# Minibinder variants against the metal-dependent hydrolase YfiT

Target, bacterial YfiT: MTHTERLRKIEAYGQAYDKLIAALPQFPREMWQYRAGPEGWTIHEIIVHIADSEANSYARCRRCIAEPGLTVMAYDETAWARKLNYHAQSPEAALELFKQLRAASYHLIKTLPETAWANTIAHPENGVMTLDDWLDVYARHAPDHIAQMQEVYAAWHAQQV

Starting minibinder: MAKRERIRRKYRRDPARMVAEAERLLREADEDYGPPLASWGFDSPYGILVFRARRLLSVAADT

Folding the sequences together gives this model.
């Protein structure tokens, strides 16, 4: 990854909360628990997942910087949504948690020397990942989930017509 | 480093083969795990396929 490309991804990473908040009004609150099929995710579940995913990425980032070369834990996103009863959790609390975790990691990664970006962790499913790989994944995470929410909304809207 | 070189050897240092496989993985992710079917999180089956595809594209660009 070039220095210029990394700086653009860092800024996209830091803008994720504002982009998410700006996107949510597209989705009427009455449909946030709409499930298009039995295995589908609801907008409510996606919002809570974004917070839990950020908590996991927060730890992975810090491991990669401070304790490089270790294996990190994967987690079963579906099991978390079901076993932690995401529909009973506050979307507003999840959004606030995401905001604070993202801001902390954004301010941290802005201070890193060039050499830190070659540090690695090992993911059980994807193998060795650099901090550059971590940035690429998590700079796209909120935009990708906004696109997912848009597909859930489109399915709900098609039922209304 | 070792992972990227293993990828280059697997695809005979041919960027077009890497791109073709990346496109196949992205189609599989979208068809099998796209909304409304599953989460798109990094630790999901969707996220795993997308990450693998993007790594192939990155290696192809350097090959």

All structures and effects described here were predicted by computation and evaluated at the binding interface, not measured.

## Ser39Leu, Phe42Pro and Ser44Gly

Ser39Leu, Phe42Pro and Ser44Gly together made a much poorer predicted binder than the starting design, with no reliable pose. All three original loop residues had hydrogen-bonded to target Glu77, and Phe42 had also packed against target His123, Asn126, Met129 and Val137. Proline lacks both an aromatic ring and a backbone NH, a plausible but unisolated cause.

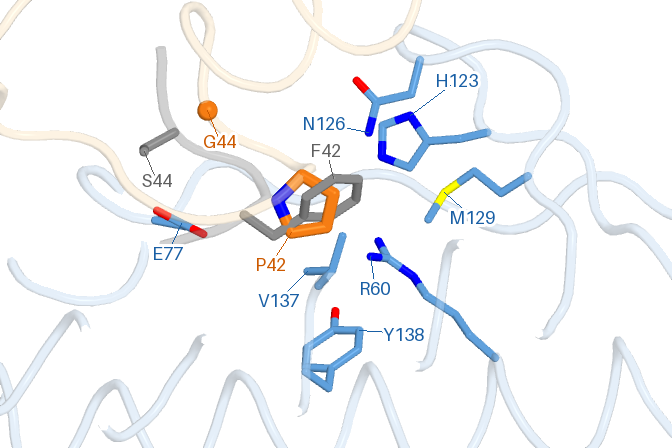
Phe42Pro and Ser44Gly near target Glu77, His123 and Met129, with old side chains gray, new ones orange and target residues blue. The close-ups each come from a single predicted structure, whose polar contacts are dashed; only those that persist from model to model count as bonds in the text.

## Asp43Leu, Phe51Leu and Arg54Lys

The variant with Asp43Leu, Phe51Leu and Arg54Lys was a far poorer predicted binder. Binder Asp43 had formed a salt bridge with target Arg60, which leucine cannot do. In the binder's third helix, Phe51 had packed on target Met129 and Val137, and Arg54 had paired with target Asp144. Without a dependable pose, the blame could not be divided.

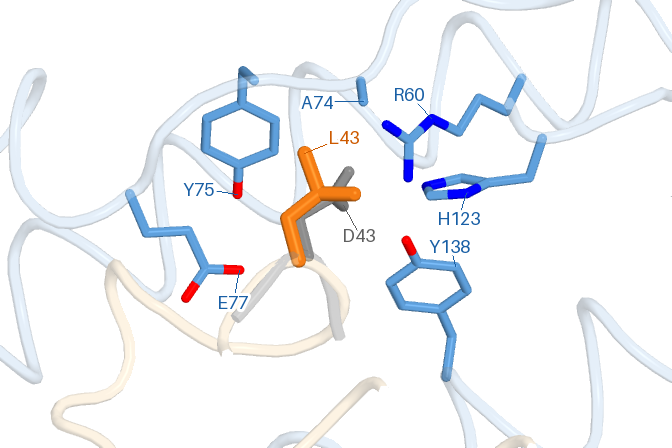
Asp43Leu laid onto the earlier design's pose, beside target Arg60, Tyr75 and His123.

## Asp43Leu and Arg52Tyr

Pairing Asp43Leu with Arg52Tyr also gave a much poorer predicted binder, whose placement was uncertain. Binder Arg52 had hydrogen-bonded to the backbone of target Glu125. Losing that bond may have mattered, as may putting a hydrocarbon where Asp43 had met target Arg60 and His123.

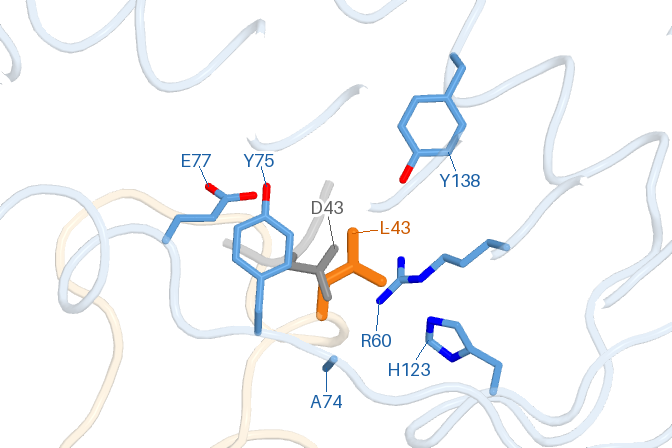
Asp43Leu among target Arg60, Glu77 and His123.

## Ala38Leu and Arg52Gly

Ala38Leu with Arg52Gly yielded a far poorer predicted binder that had no convincing pose. The backbone of binder Ala38 had hydrogen-bonded to target Gln148. Leucine may have crowded that spot, while glycine removed the Arg52 side chain and may have loosened the binder's helix.

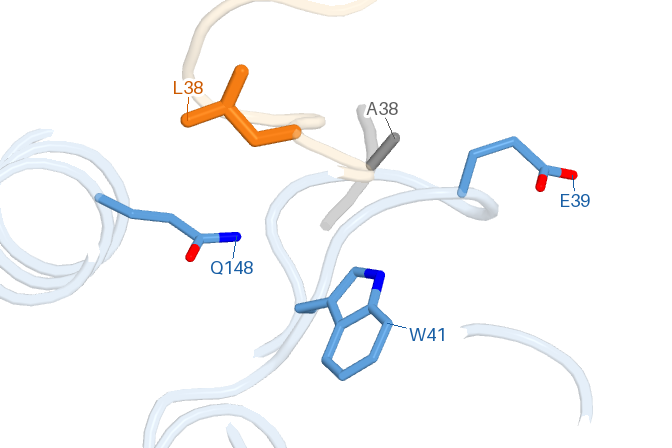
Ala38Leu near target Glu39, Trp41 and Gln148.

## Asp43Asn, Ser44Lys and Phe51Ser

Combining Asp43Asn, Ser44Lys and Phe51Ser produced a much poorer predicted binder, again without a trustworthy pose. The binder gave up the charge facing target Arg60 and the ring lying on target Met129 and Val137, and added bulk beside target Glu77. Any of these could have contributed.

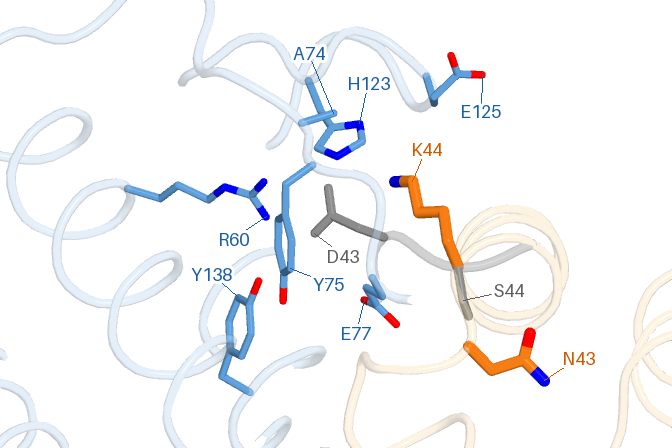
Asp43Asn and Ser44Lys laid onto the earlier design's pose, near target Arg60, Glu77 and His123.

## Pro36Ser, Trp40Lys and Ile48Ser

With Pro36Ser, Trp40Lys and Ile48Ser, the variant was a better predicted binder and became the best design so far. Binder Lys40 kept tryptophan's packing on target Gln148 and added a salt bridge to target Glu151. Binder Ser48 traded packing on target Glu125 for a hydrogen bond to target Asn126. These polar gains may have outweighed the loss of binder Pro36's contact with target Ala36 and binder Arg52's bond to Glu125.

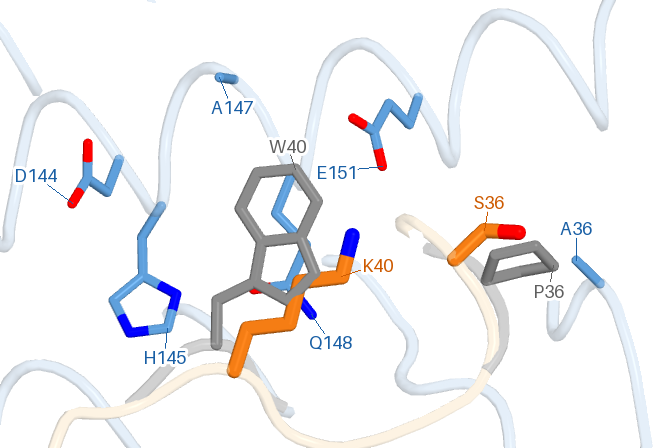
Trp40Lys and Pro36Ser near target Ala36, Gln148 and Glu151.

## Arg55Tyr

Arg55Tyr was a poorer predicted binder than the best design so far. From the binder's third helix, arginine had hydrogen-bonded to the backbone of target Val128 and formed a salt bridge with target Asp133. Tyrosine only grazed them, suggesting that this spot suited a long, positive side chain.

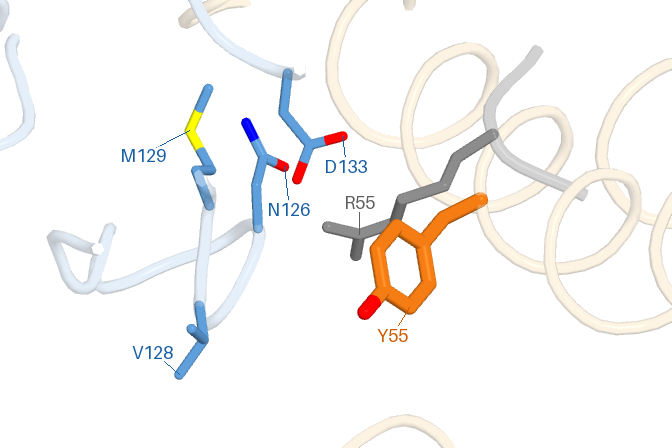
Arg55Tyr beside target Val128 and Asp133.

## Ser39Pro

Ser39Pro gave a poorer predicted binder. Proline packed on target Trp41 just as serine had, so the contacts did not explain the drop. Its ring may have restricted the binder's loop unfavorably.

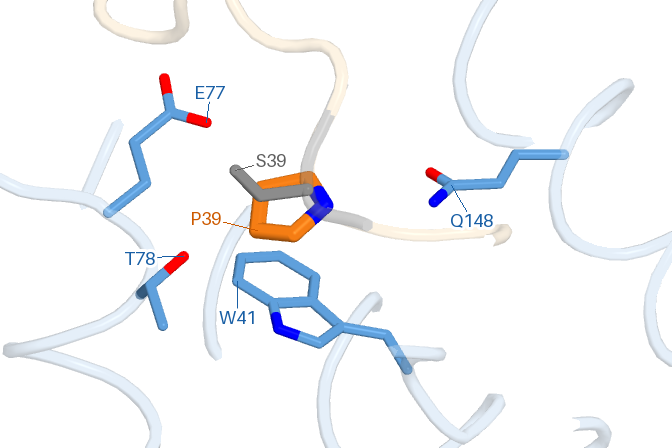
Ser39Pro near target Trp41 and Glu77.

## Ala38Gly

Ala38Gly made a better predicted binder and was carried forward. Alanine had by now only brushed target Glu39, Trp41 and Gln148, whereas glycine hydrogen-bonded to Gln148 through its backbone, as did neighboring binder Leu37. Removing the methyl group probably let the loop settle closer. The gain came even though binder Lys40 lost its salt bridge to target Glu151.

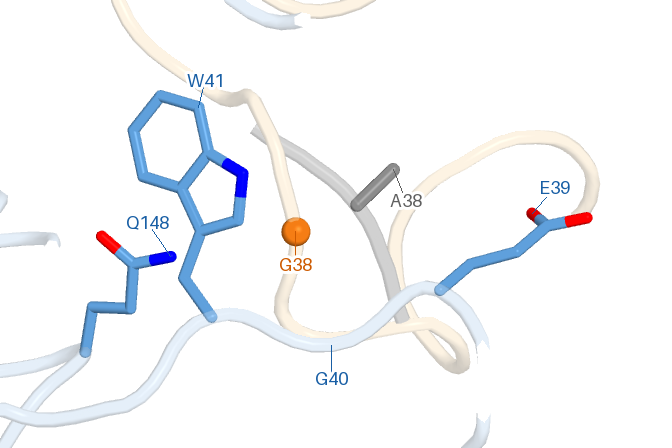
Ala38Gly beside target Glu39, Trp41 and Gln148.

## Pro35Lys and Phe51Tyr

Pro35Lys with Phe51Tyr was a far poorer predicted binder. Binder position 35 had no lasting contact before or after. Binder Phe51 had packed on target Asn126, Met129, Asp133 and Val137, but tyrosine kept only Asn126, and binder Arg54 lost a salt bridge with target Asp136. The added hydroxyl may have fitted this partly hydrophobic patch badly, though it was not tested alone.

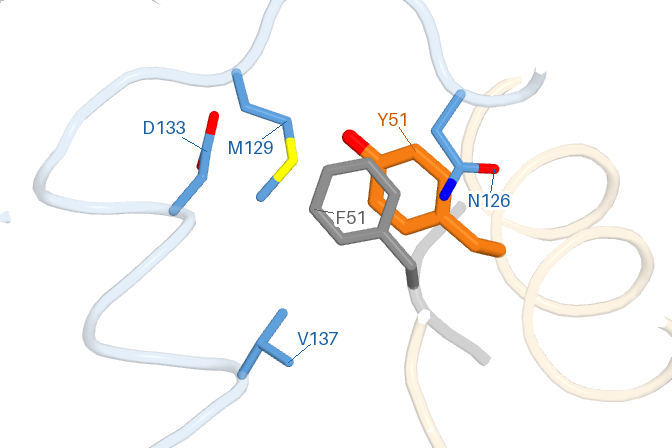
Phe51Tyr with target Asn126, Met129, Asp133 and Val137.

## Ser36Leu and Leu37Tyr

Ser36Leu and Leu37Tyr produced a better predicted binder, which became the best design so far. Binder Leu36 exchanged serine's backbone bond to target Gly40 for packing on target Ala36, Glu151 and Ala155. Binder Tyr37 kept the backbone bond to target Gln148, lost one to target Trp41, and packed on target Glu39 instead of Glu151 and Val152. Binder Pro35 also reached Glu151, and Gly38 gained a backbone bond with Glu39, suggesting that the whole loop sat more snugly.

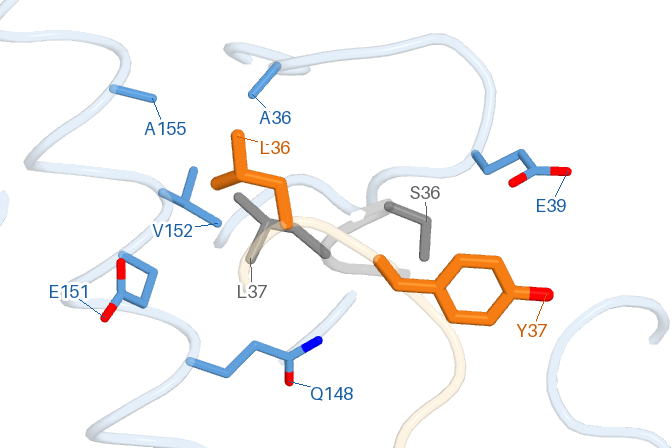
Leu37Tyr and Ser36Leu near target Ala36, Glu39, Glu151 and Ala155.

## Asp43Glu and Asp62Val

A poorer predicted binder resulted from Asp43Glu with Asp62Val. Binder Glu43 kept the salt bridge to target Arg60 and added a hydrogen bond to the backbone of target Tyr75, while binder Val62 lost only a faint contact with target Met1. These contacts offered no clear reason for the decline.

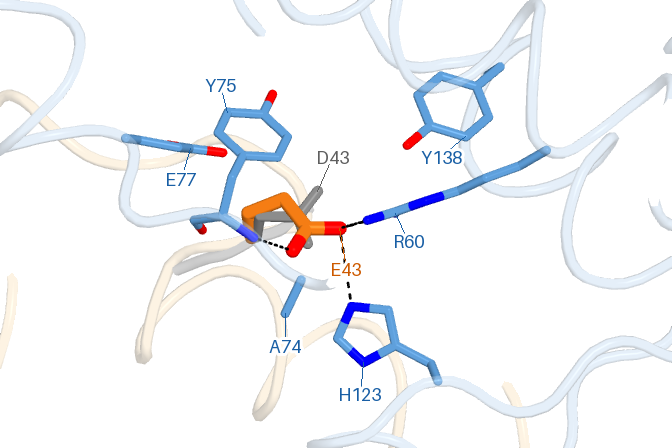
Asp43Glu among target Arg60, Tyr75, Glu77 and His123.

## Ser48Gln

The Ser48Gln variant was a poorer predicted binder. Serine, in the binder's third helix, had hydrogen-bonded to target Asn126. Glutamine merely packed on target Glu125 and Asn126, perhaps being too long to make the same bond.

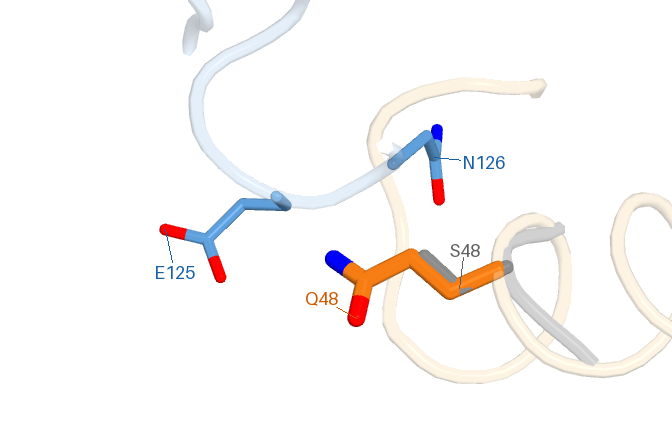
Ser48Gln beside target Glu125 and Asn126.

## Pro35Asp and Gly41Val

Pro35Asp and Gly41Val made a much poorer predicted binder with no reliable pose. Binder Pro35 had packed on target Glu151, which could repel an aspartate. Binder Gly41 had made a backbone bond to target Glu77, an approach that branched valine might obstruct.

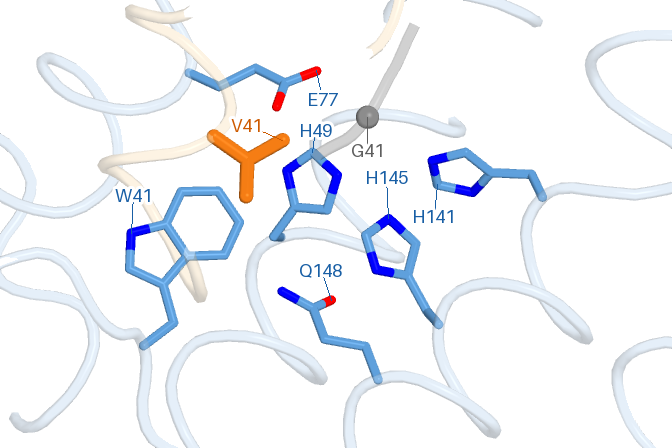
Gly41Val laid onto the earlier design's pose, near target Trp41, Glu77 and His141.

## Phe42Trp

Phe42Trp alone was a far poorer predicted binder. Tryptophan still packed on target His123, Asn126, Met129 and Val137, but its backbone bonded to Asn126 instead of target Glu77. Binder Pro35, Leu36 and Tyr37 also lost packing contacts, so the larger ring apparently displaced the loop.

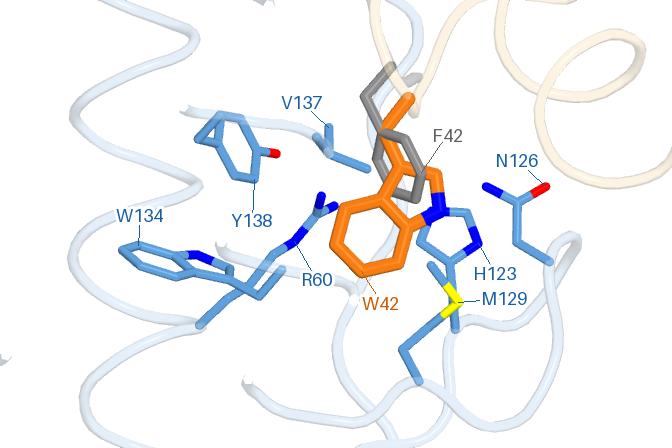
Phe42Trp among target His123, Asn126, Met129 and Val137.

## Tyr37Phe and Ser39Arg

Tyr37Phe with Ser39Arg gave a much poorer predicted binder. Binder Phe37 scarcely met target Glu39 and lost the backbone bond to target Gln148. Binder Arg39 contacted Gln148 instead of target Trp41 and Glu77, and binder Gly38 lost its backbone bonds. New contacts from binder Lys40 evidently did not compensate for the rearranged loop.

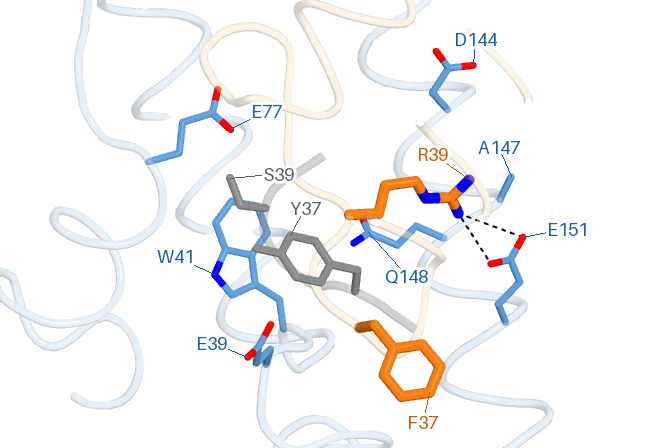
Tyr37Phe and Ser39Arg near target Glu39, Trp41, Glu77 and Gln148.

## Tyr37Leu and Gly38Pro

The variant carrying Tyr37Leu and Gly38Pro was a far poorer predicted binder. Both binder positions lost their backbone bonds to target Gln148, although Pro38 packed on target Glu39 and Trp41 and hydrogen-bonded to the latter. Leu37 had reached Gln148 when next to glycine, so the rigid proline was the likelier cause.

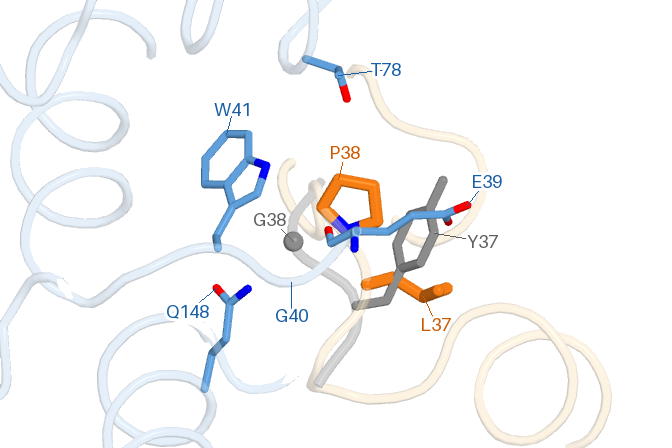
Gly38Pro and Tyr37Leu near target Glu39, Trp41 and Gln148.

## The final design and what YfiT favors

The best design overall came from the Ser36Leu and Leu37Tyr variant. It differed from the start by Pro36Leu, Leu37Tyr, Ala38Gly, Trp40Lys and Ile48Ser, and was a far better predicted binder with a confidently modelled interface.

Final sequence: MAKRERIRRKYRRDPARMVAEAERLLREADEDYGPLYGSKGFDSPYGSLVFRARRLLSVAADT

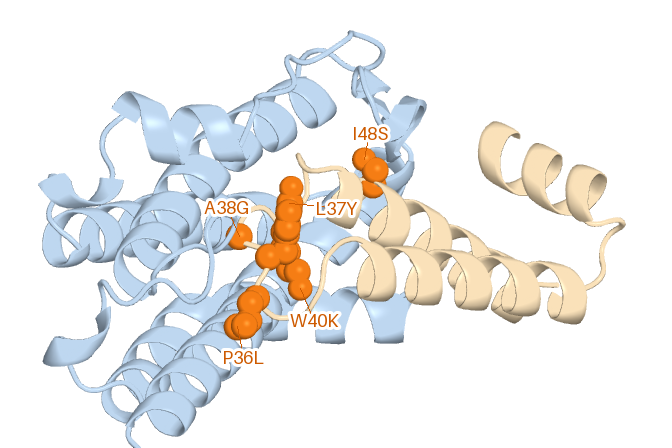
The final complex, with the target pale blue, the binder pale orange and side chains that differ from the start as orange spheres.

The predictions favored a close-fitting binder loop, with Leu36 and Tyr37 supplying packing, Gly38 letting the backbone reach target Gln148, and small Ser39 and Gly41 bonding to target Glu77. They favored phenylalanine at binder positions 42 and 51, against target Met129 and Val137. Among polar contacts, they favored a short acid at binder position 43 for target Arg60, serine at 48 for target Asn126, and arginines at 54 and 55 for target Asp136 and Asp133.

The clearest mutations to avoid, each unfavorable alone in the predictions, were Phe42Trp, Ser39Pro, Ser48Gln and Arg55Tyr. Bulk at binder positions 38 and 41, loss of the charge at 43 and replacement of Phe51 also fared badly, though only in combination with other mutations.